# Substitutions in a minibinder against nitrate reductase

The target is nitrate reductase from Rhodobacterales.

Target sequence: MSASDTYRVADLLMRDRRRWQAMGLVEALDLPQGCIGAGFVRNLVWDHRHGGARDCRQEDIDVLFYDQDITDAEYDAEIEATLRESAPDLNWSVKNQARMHLRNQDAPYISVENAMRFWPETATAIAAVRSGNDCIIIAPFGLSDLDRLILRPTSAAPHKVAAFLARVRAKNWRTRWPKVQVVGDNNQA

Starting binder sequence: MSRPLTQRERVALRREAMRAFNERVKARAGYPDEDIRLDDGIDELREFNRELREYNRAARAEAAR

This is the structural model for those sequences.
Amino acid sequence: MSASDTYRVADLLMRDRRRWQAMGLVEALDLPQGCIGAGFVRNLVWDHRHGGARDCRQEDIDVLFYDQDITDAEYDAEIEATLRESAPDLNWSVKNQARMHLRNQDAPYISVENAMRFWPETATAIAAVRSGNDCIIIAPFGLSDLDRLILRPTSAAPHKVAAFLARVRAKNWRTRWPKVQVVGDNNQA
Amino acid sequence: MSRPLTQRERVALRREAMRAFNERVKARAGYPDEDIRLDDGIDELREFNRELREYNRAARAEAAR
């Protein structure tokens, strides 16, 4: 993953005060492999390529961590409650990746980064970690598709392709991001 | 008796620490800027986390003799 590409994404996150604060709250929880990912990163980058970011309060804040010792969903809810005590206006979602494989019809994951490899789109499989004043990017498929505005499925497996296509339709991403290209879409000129 | 705190216990303590911070803020005359309040809360949790880590390190060292 190019250092230049990670610097550009990190800079966008650090300059967005509300998103940077959200990352600070997650850092402060000291969760194993704690980070914020998915649309939190992707939407900021793609909105920037289309004239500017939406308010963080309009976005889902997808908090990820990996703890094999405590896998009950009530634990995730306790973490969400902590975040809501501090920032009640943000749309927190907390998911321990050590328990998500059954819902996602995958083999058990071994880390947050490993779990991200099974998400529907390559550009969604991105997360960010705040470490003091530093921003670290996790991108198991790299940043190329994100930087090039490409919606690409992560897997040829039928249920993963179906999830990808359903998400593209339901999210109406071409309306939000007209420059985005969907791999295999006949609408691409 | 000194024993290491579990991760669940630490999460619960962080939640209570944040509640205590928020109650102190509410008790002040006037309301702080939301951004300043949130930054201060983040700093409070970071300092609290350092204390929890030091507690667990000391508890583990004591248990090892």

All structures and binding effects described here are computed predictions rather than measurements.

## Mutant 1: R46G

The starting design is the first reference. Its R46, in helix 2, forms a salt bridge with target E27 and lies near the like-charged target R130. Substituting glycine causes a large predicted loss, and the binder cannot be placed reliably. Glycine removes the charged side chain and tends to destabilize helices, either of which could be responsible.

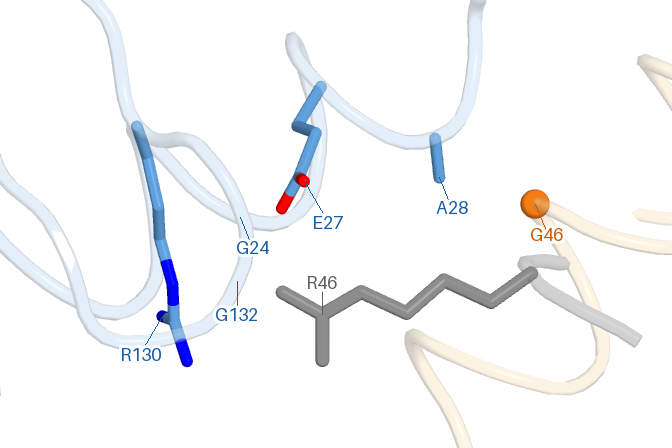
R46G near target E27 and R130, with the old side chain gray, the new residue orange and target residues blue. Only one of the repeated predictions is pictured each time, with dashes for its possible hydrogen bonds; some don't hold up in repeat predictions, and the text doesn't count them.

## Mutant 2: D39S + L45V

Both substitutions shorten side chains in helix 2. Binder D39 pairs with target R17 and hydrogen-bonds to target Q21, while binder L45 rests against target A28. Predicted affinity is much lower, and no dependable model of the complex emerges. Serine cannot supply the salt bridge, and valine suits a helix less well than leucine, but their effects cannot be separated.

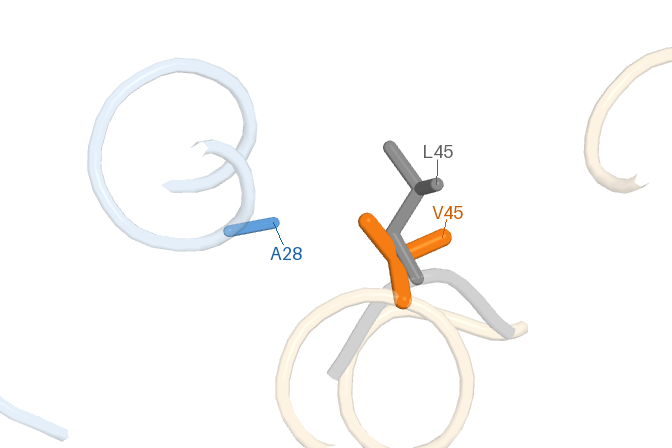
L45V beside target A28.

## Mutant 3: R46K

Lysine replaces binder R46, the partner of target E27, keeping the positive charge. Predicted binding is improved, and this mutant becomes the reference. K46 retains the salt bridge and also lies against target E27 and A28, while binder V11 gains contact with target E78. Target R130 is still close, so better packing is a likelier explanation than relief of repulsion.

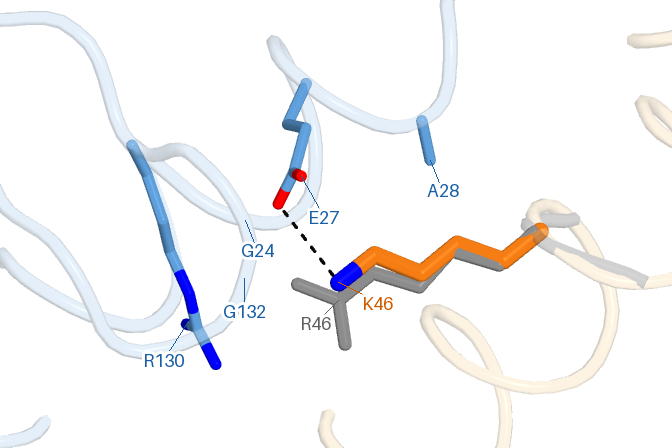
R46K with target E27, A28 and R130.

## Mutant 4: G41L

Binder G41, in helix 2, has no consistent contact with the target. Leucine here gives a predicted gain and is carried forward with K46. The new side chain only grazes target L25 and S86, and elsewhere binder R15 gains a salt bridge to target E85. With so little direct contact, the benefit may come from replacing a flexible glycine with a good helix former.

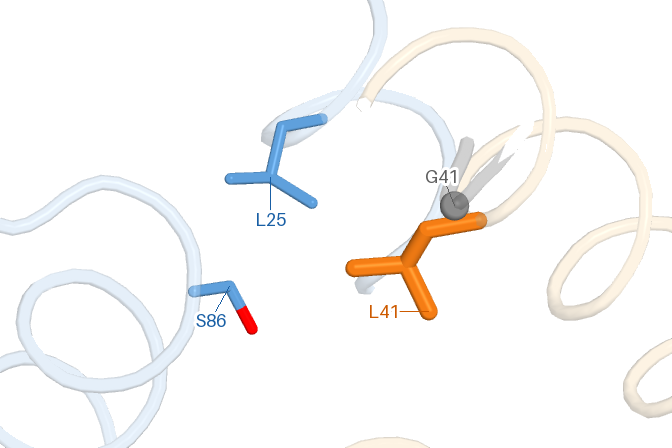
G41L near target L25 and S86.

## Mutant 5: N49T + R53N

Farther along helix 2, binder N49 hydrogen-bonds to the backbone of target A28, and binder R53 now only brushes target D30. The double mutant underperforms in silico and is set aside. T49 keeps the hydrogen bond and adds packing against target D30, while N53 remains peripheral. However, the binder shifts, and its R8 loses target D72 and Y75. These distant losses may outweigh the new contacts.

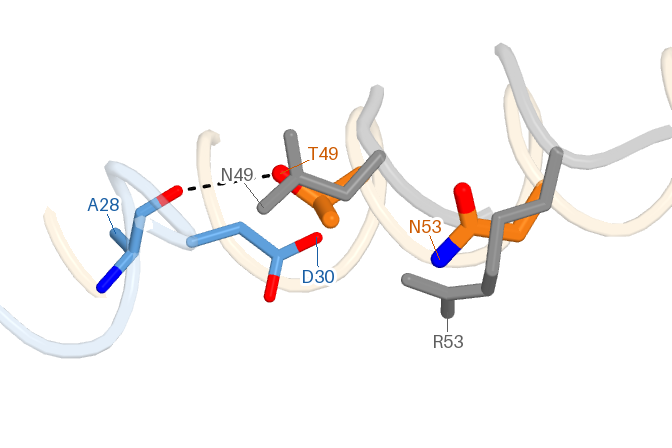
N49T + R53N with target A28 and D30.

## Mutant 6: Q7M + N22Y

In helix 1, binder Q7 hydrogen-bonds to the backbone of target D30 and touches target I70. Binder N22 makes glancing contact with target E85 and S86. Replacing both lowers predicted affinity, so the reference stands. M7 lies against target P32, and Y22 bonds to the backbone of target S86. Methionine cannot reproduce glutamine's hydrogen bond, though the bulky tyrosine could equally be the cause.

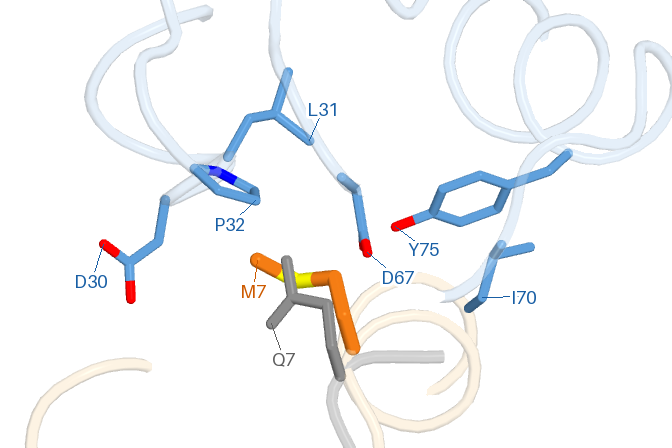
Q7M among target D30, P32 and I70.

## Mutant 7: Q7R + N49L

Binder Q7 and N49 use their amide side chains to bond to the target backbone, at D30 and A28 respectively. With arginine and leucine in their places, predicted binding is greatly reduced. The binder's position is too uncertain to assign new contacts. Leucine's side chain cannot hydrogen-bond, and arginine adds length and charge, so either might disturb the fit.

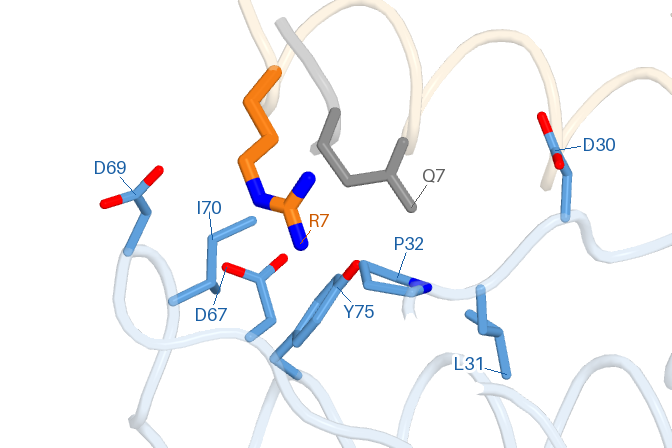
Q7R, laid onto the earlier design's pose, near target D30, D67 and I70.

## Mutant 8: R15Q + L38F

Binder R15, in helix 1, contacts target T82 and forms a salt bridge with target E85. Binder L38, in helix 2, sits against target Q21 and L25. The result is a predicted loss. Q15 keeps the T82 contact without the salt bridge, while F38 extends its reach to target A87 and L90. The missing charge is a plausible cost, but the larger ring may also fit poorly.

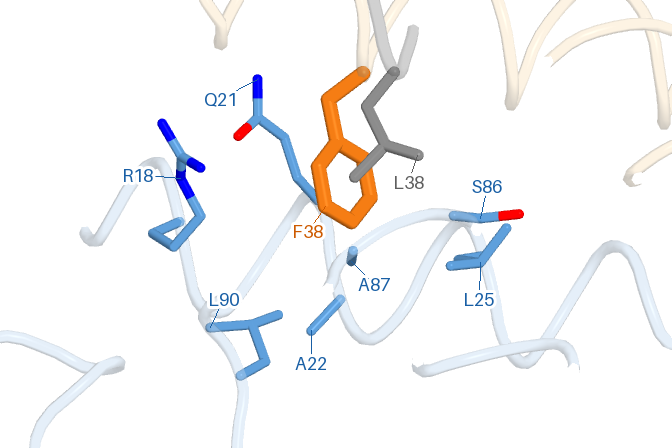
L38F with target Q21, L25, A87 and L90.

## Mutant 9: N22Y + L38F

Aromatic rings replace binder N22, at the edge of target E85 and S86, and binder L38, against target Q21 and L25. Predicted affinity is lower than that of the reference. Y22 touches target S86 and bonds to its backbone, and F38 adds target A87, but binder I42 loses target L25. The extra bulk may disrupt neighboring packing, although neither substitution is tested alone.

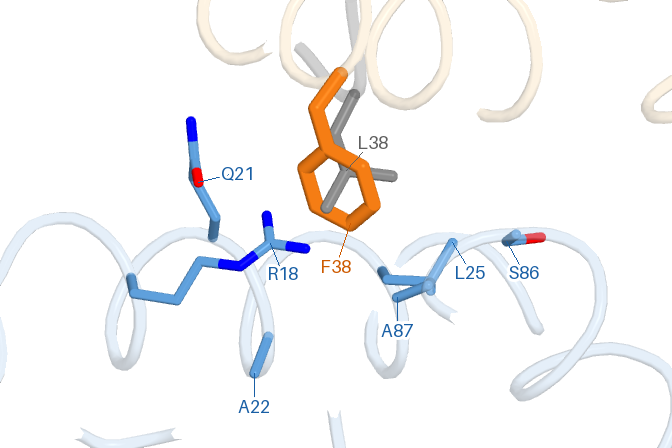
L38F with target Q21, L25, S86 and A87.

## Mutant 10: L38N

Binder L38, which contacts target Q21 and L25, becomes a polar residue of similar size. Predicted binding is reduced, and leucine stays. N38 touches the same residues and bonds to the backbone of target S86. A nonpolar side chain probably suits the neighborhood of target L25 better, since a new hydrogen bond need not repay the cost of stripping water from an amide.

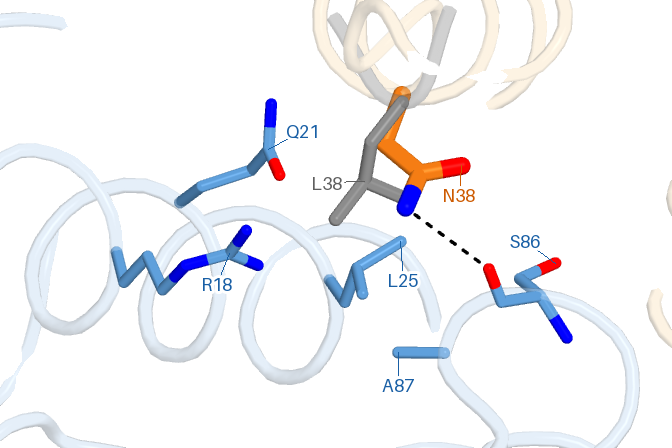
L38N beside target Q21, L25 and S86.

## Mutant 11: M18I + R53N

Binder M18, in helix 1, leans on target T82, and binder R53 scarcely reaches target D30. This pair brings a large predicted gain, and both substitutions enter the reference. I18 lies against target E85, while N53 stays marginal. Binder R10 gains a salt bridge to target D30, and binder L41 settles against target L25. The less flexible isoleucine may seat the helices better. R53N also appears in the unfavorable mutant 5, which points toward M18I without isolating it.

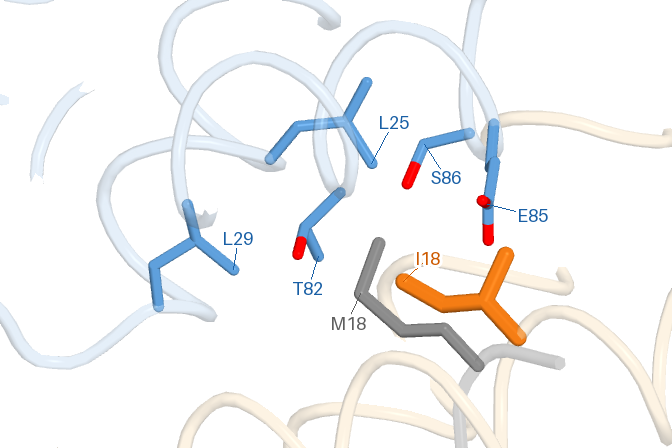
M18I among target L25, T82, E85 and S86.

## Mutant 12: V11I + N49T

Binder V11, in helix 1, contacts target Y75 and I79, while binder N49 bonds to the backbone of target A28. The mutant outperforms the reference in silico and replaces it. I11 keeps valine's contacts and reaches target L29, plausibly filling this hydrophobic patch more fully. T49 preserves the backbone bond and adds contact with target D30. Either may contribute, and the contrast with mutant 5 shows why a substitution is hard to judge from one pairing.

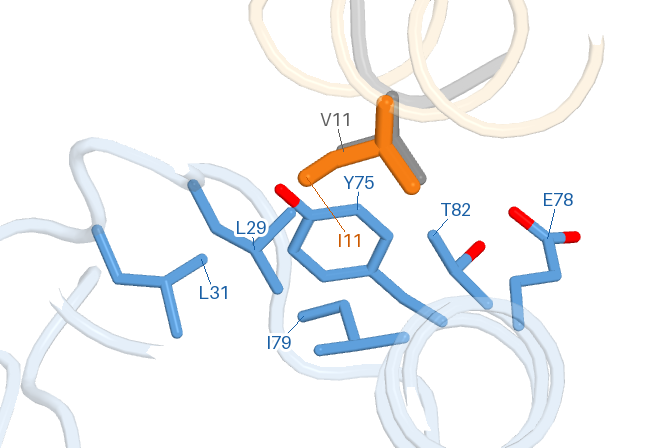
V11I with target L29, Y75 and I79.

## Mutant 13: R15L

Leucine replaces binder R15, which touches target T82 and pairs with target E85. Predicted affinity is far lower, so arginine is retained. L15 still meets T82, but the salt bridge is gone, and binder I11, I18 and R19 lose packing against target L29, S86 and E85 respectively. The charge pair probably helps position helix 1, consistent with the loss in mutant 8.

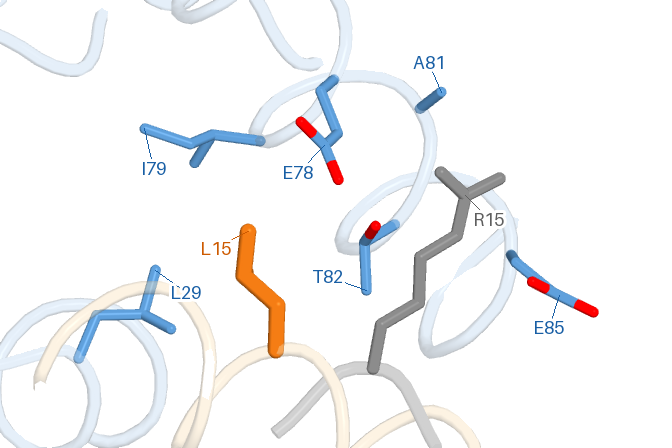
R15L near target T82 and E85.

## Mutant 14: I18E + E34K

Binder I18 rests on target E85 and S86, and binder E34, in helix 2, lies near the like-charged target D89. Together the substitutions produce a large predicted loss. K34 finds no lasting partner, while E18 hydrogen-bonds to target T82 but approaches the acidic target E78. The binder shifts, and its R8 loses target D72, Y75 and E78. Repulsion at position 18 is a likely cause, though E34K may contribute.

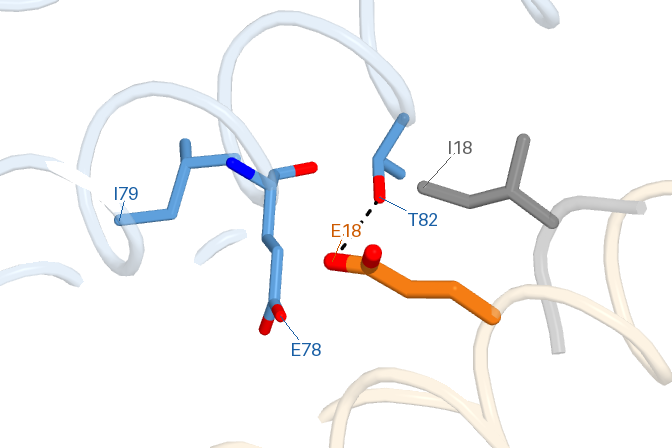
I18E with target E78, I79 and T82, the old binder laid onto the new pose.

## Mutant 15: Q7A + K46R

Binder Q7 now only skims target P32, D67, I70 and Y75. Binder K46 pairs with target E27 and lies against it and target A28. Predicted binding is essentially unchanged, and the reference is kept. A7 makes little contact, while R46 keeps the salt bridge and trades the packing for a bond to the backbone of target G132. Either positive residue seems workable in this background, unless the two substitutions offset each other.

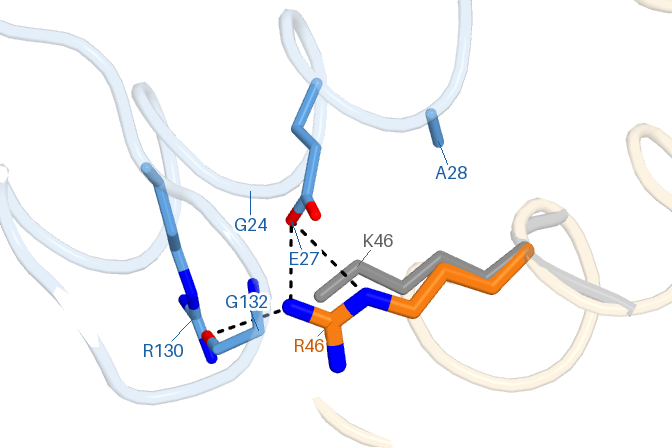
K46R with target E27, A28, R130 and G132.

## Mutant 16: R14G

Binder R14, in helix 1, lies against target L29 and bonds to the target backbone at A28 and L29. Glycine leaves predicted affinity about the same and is not adopted. G14 makes no persistent contact, but binder R10 gains hydrogen bonds to the backbone of target L29 and D30. This neighbor, one helical turn away, may compensate for the missing arginine.

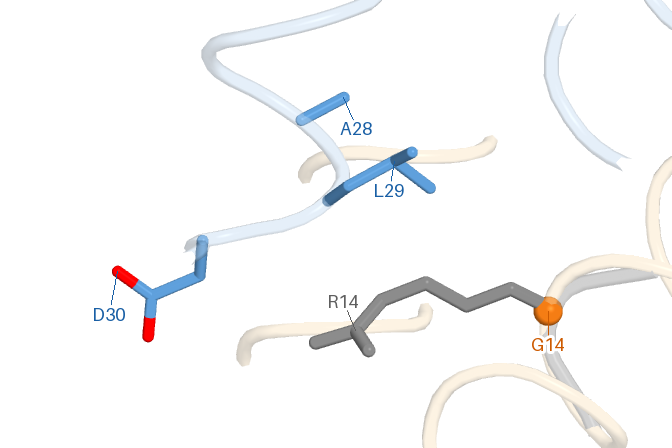
R14G beside target A28, L29 and D30.

## The resulting design

The best design is mutant 12, which carries V11I + M18I + G41L + R46K + N49T + R53N. Its predicted affinity is much higher than that of the starting design, and its interface is modelled with confidence.

Final binder sequence: MSRPLTQRERIALRREAIRAFNERVKARAGYPDEDIRLDDLIDELKEFTRELNEYNRAARAEAAR

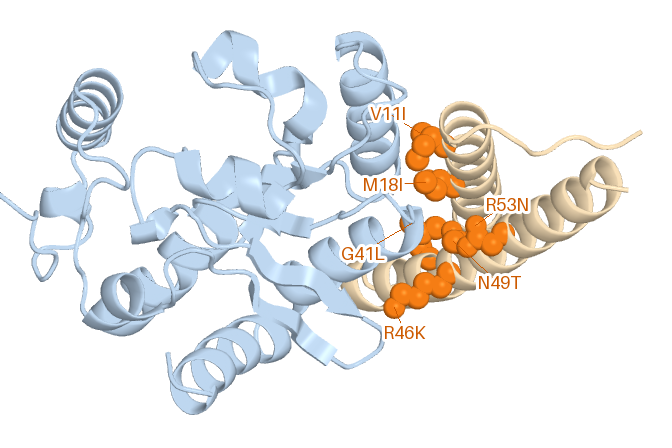
The final complex, with the target pale blue, the binder pale orange and side chains that differ from the start as orange spheres.

## What the target wants from a binder

On binder helix 1, the predictions favor positive residues facing the target's acidic ones: R8 for target D72 and E78, and R15 and R19 for target E85. The evidence is most direct for R15. Between them, they favor isoleucine at 11, against target L29, Y75 and I79, and at 18, against target E85 and S86, although each arrives with a second substitution.

On helix 2, the favored design sets D35 and D39 against target R17, and the aliphatic L38, L41 and I42 around target Q21 and L25. Position 46 calls for a positive side chain for target E27, and position 49 appears to need a hydrogen bond to the backbone of target A28. Binder positions 14 and 53 seem less demanding.

The predictions disfavor removing the charge at binder position 15, glycine at 46 and asparagine at 38. Paired substitutions also caution against an acid at 18, aromatic rings at 22 and 38, and the combinations D39S + L45V and Q7R + N49L. Added contacts do not ensure a predicted gain, especially when established salt bridges are lost.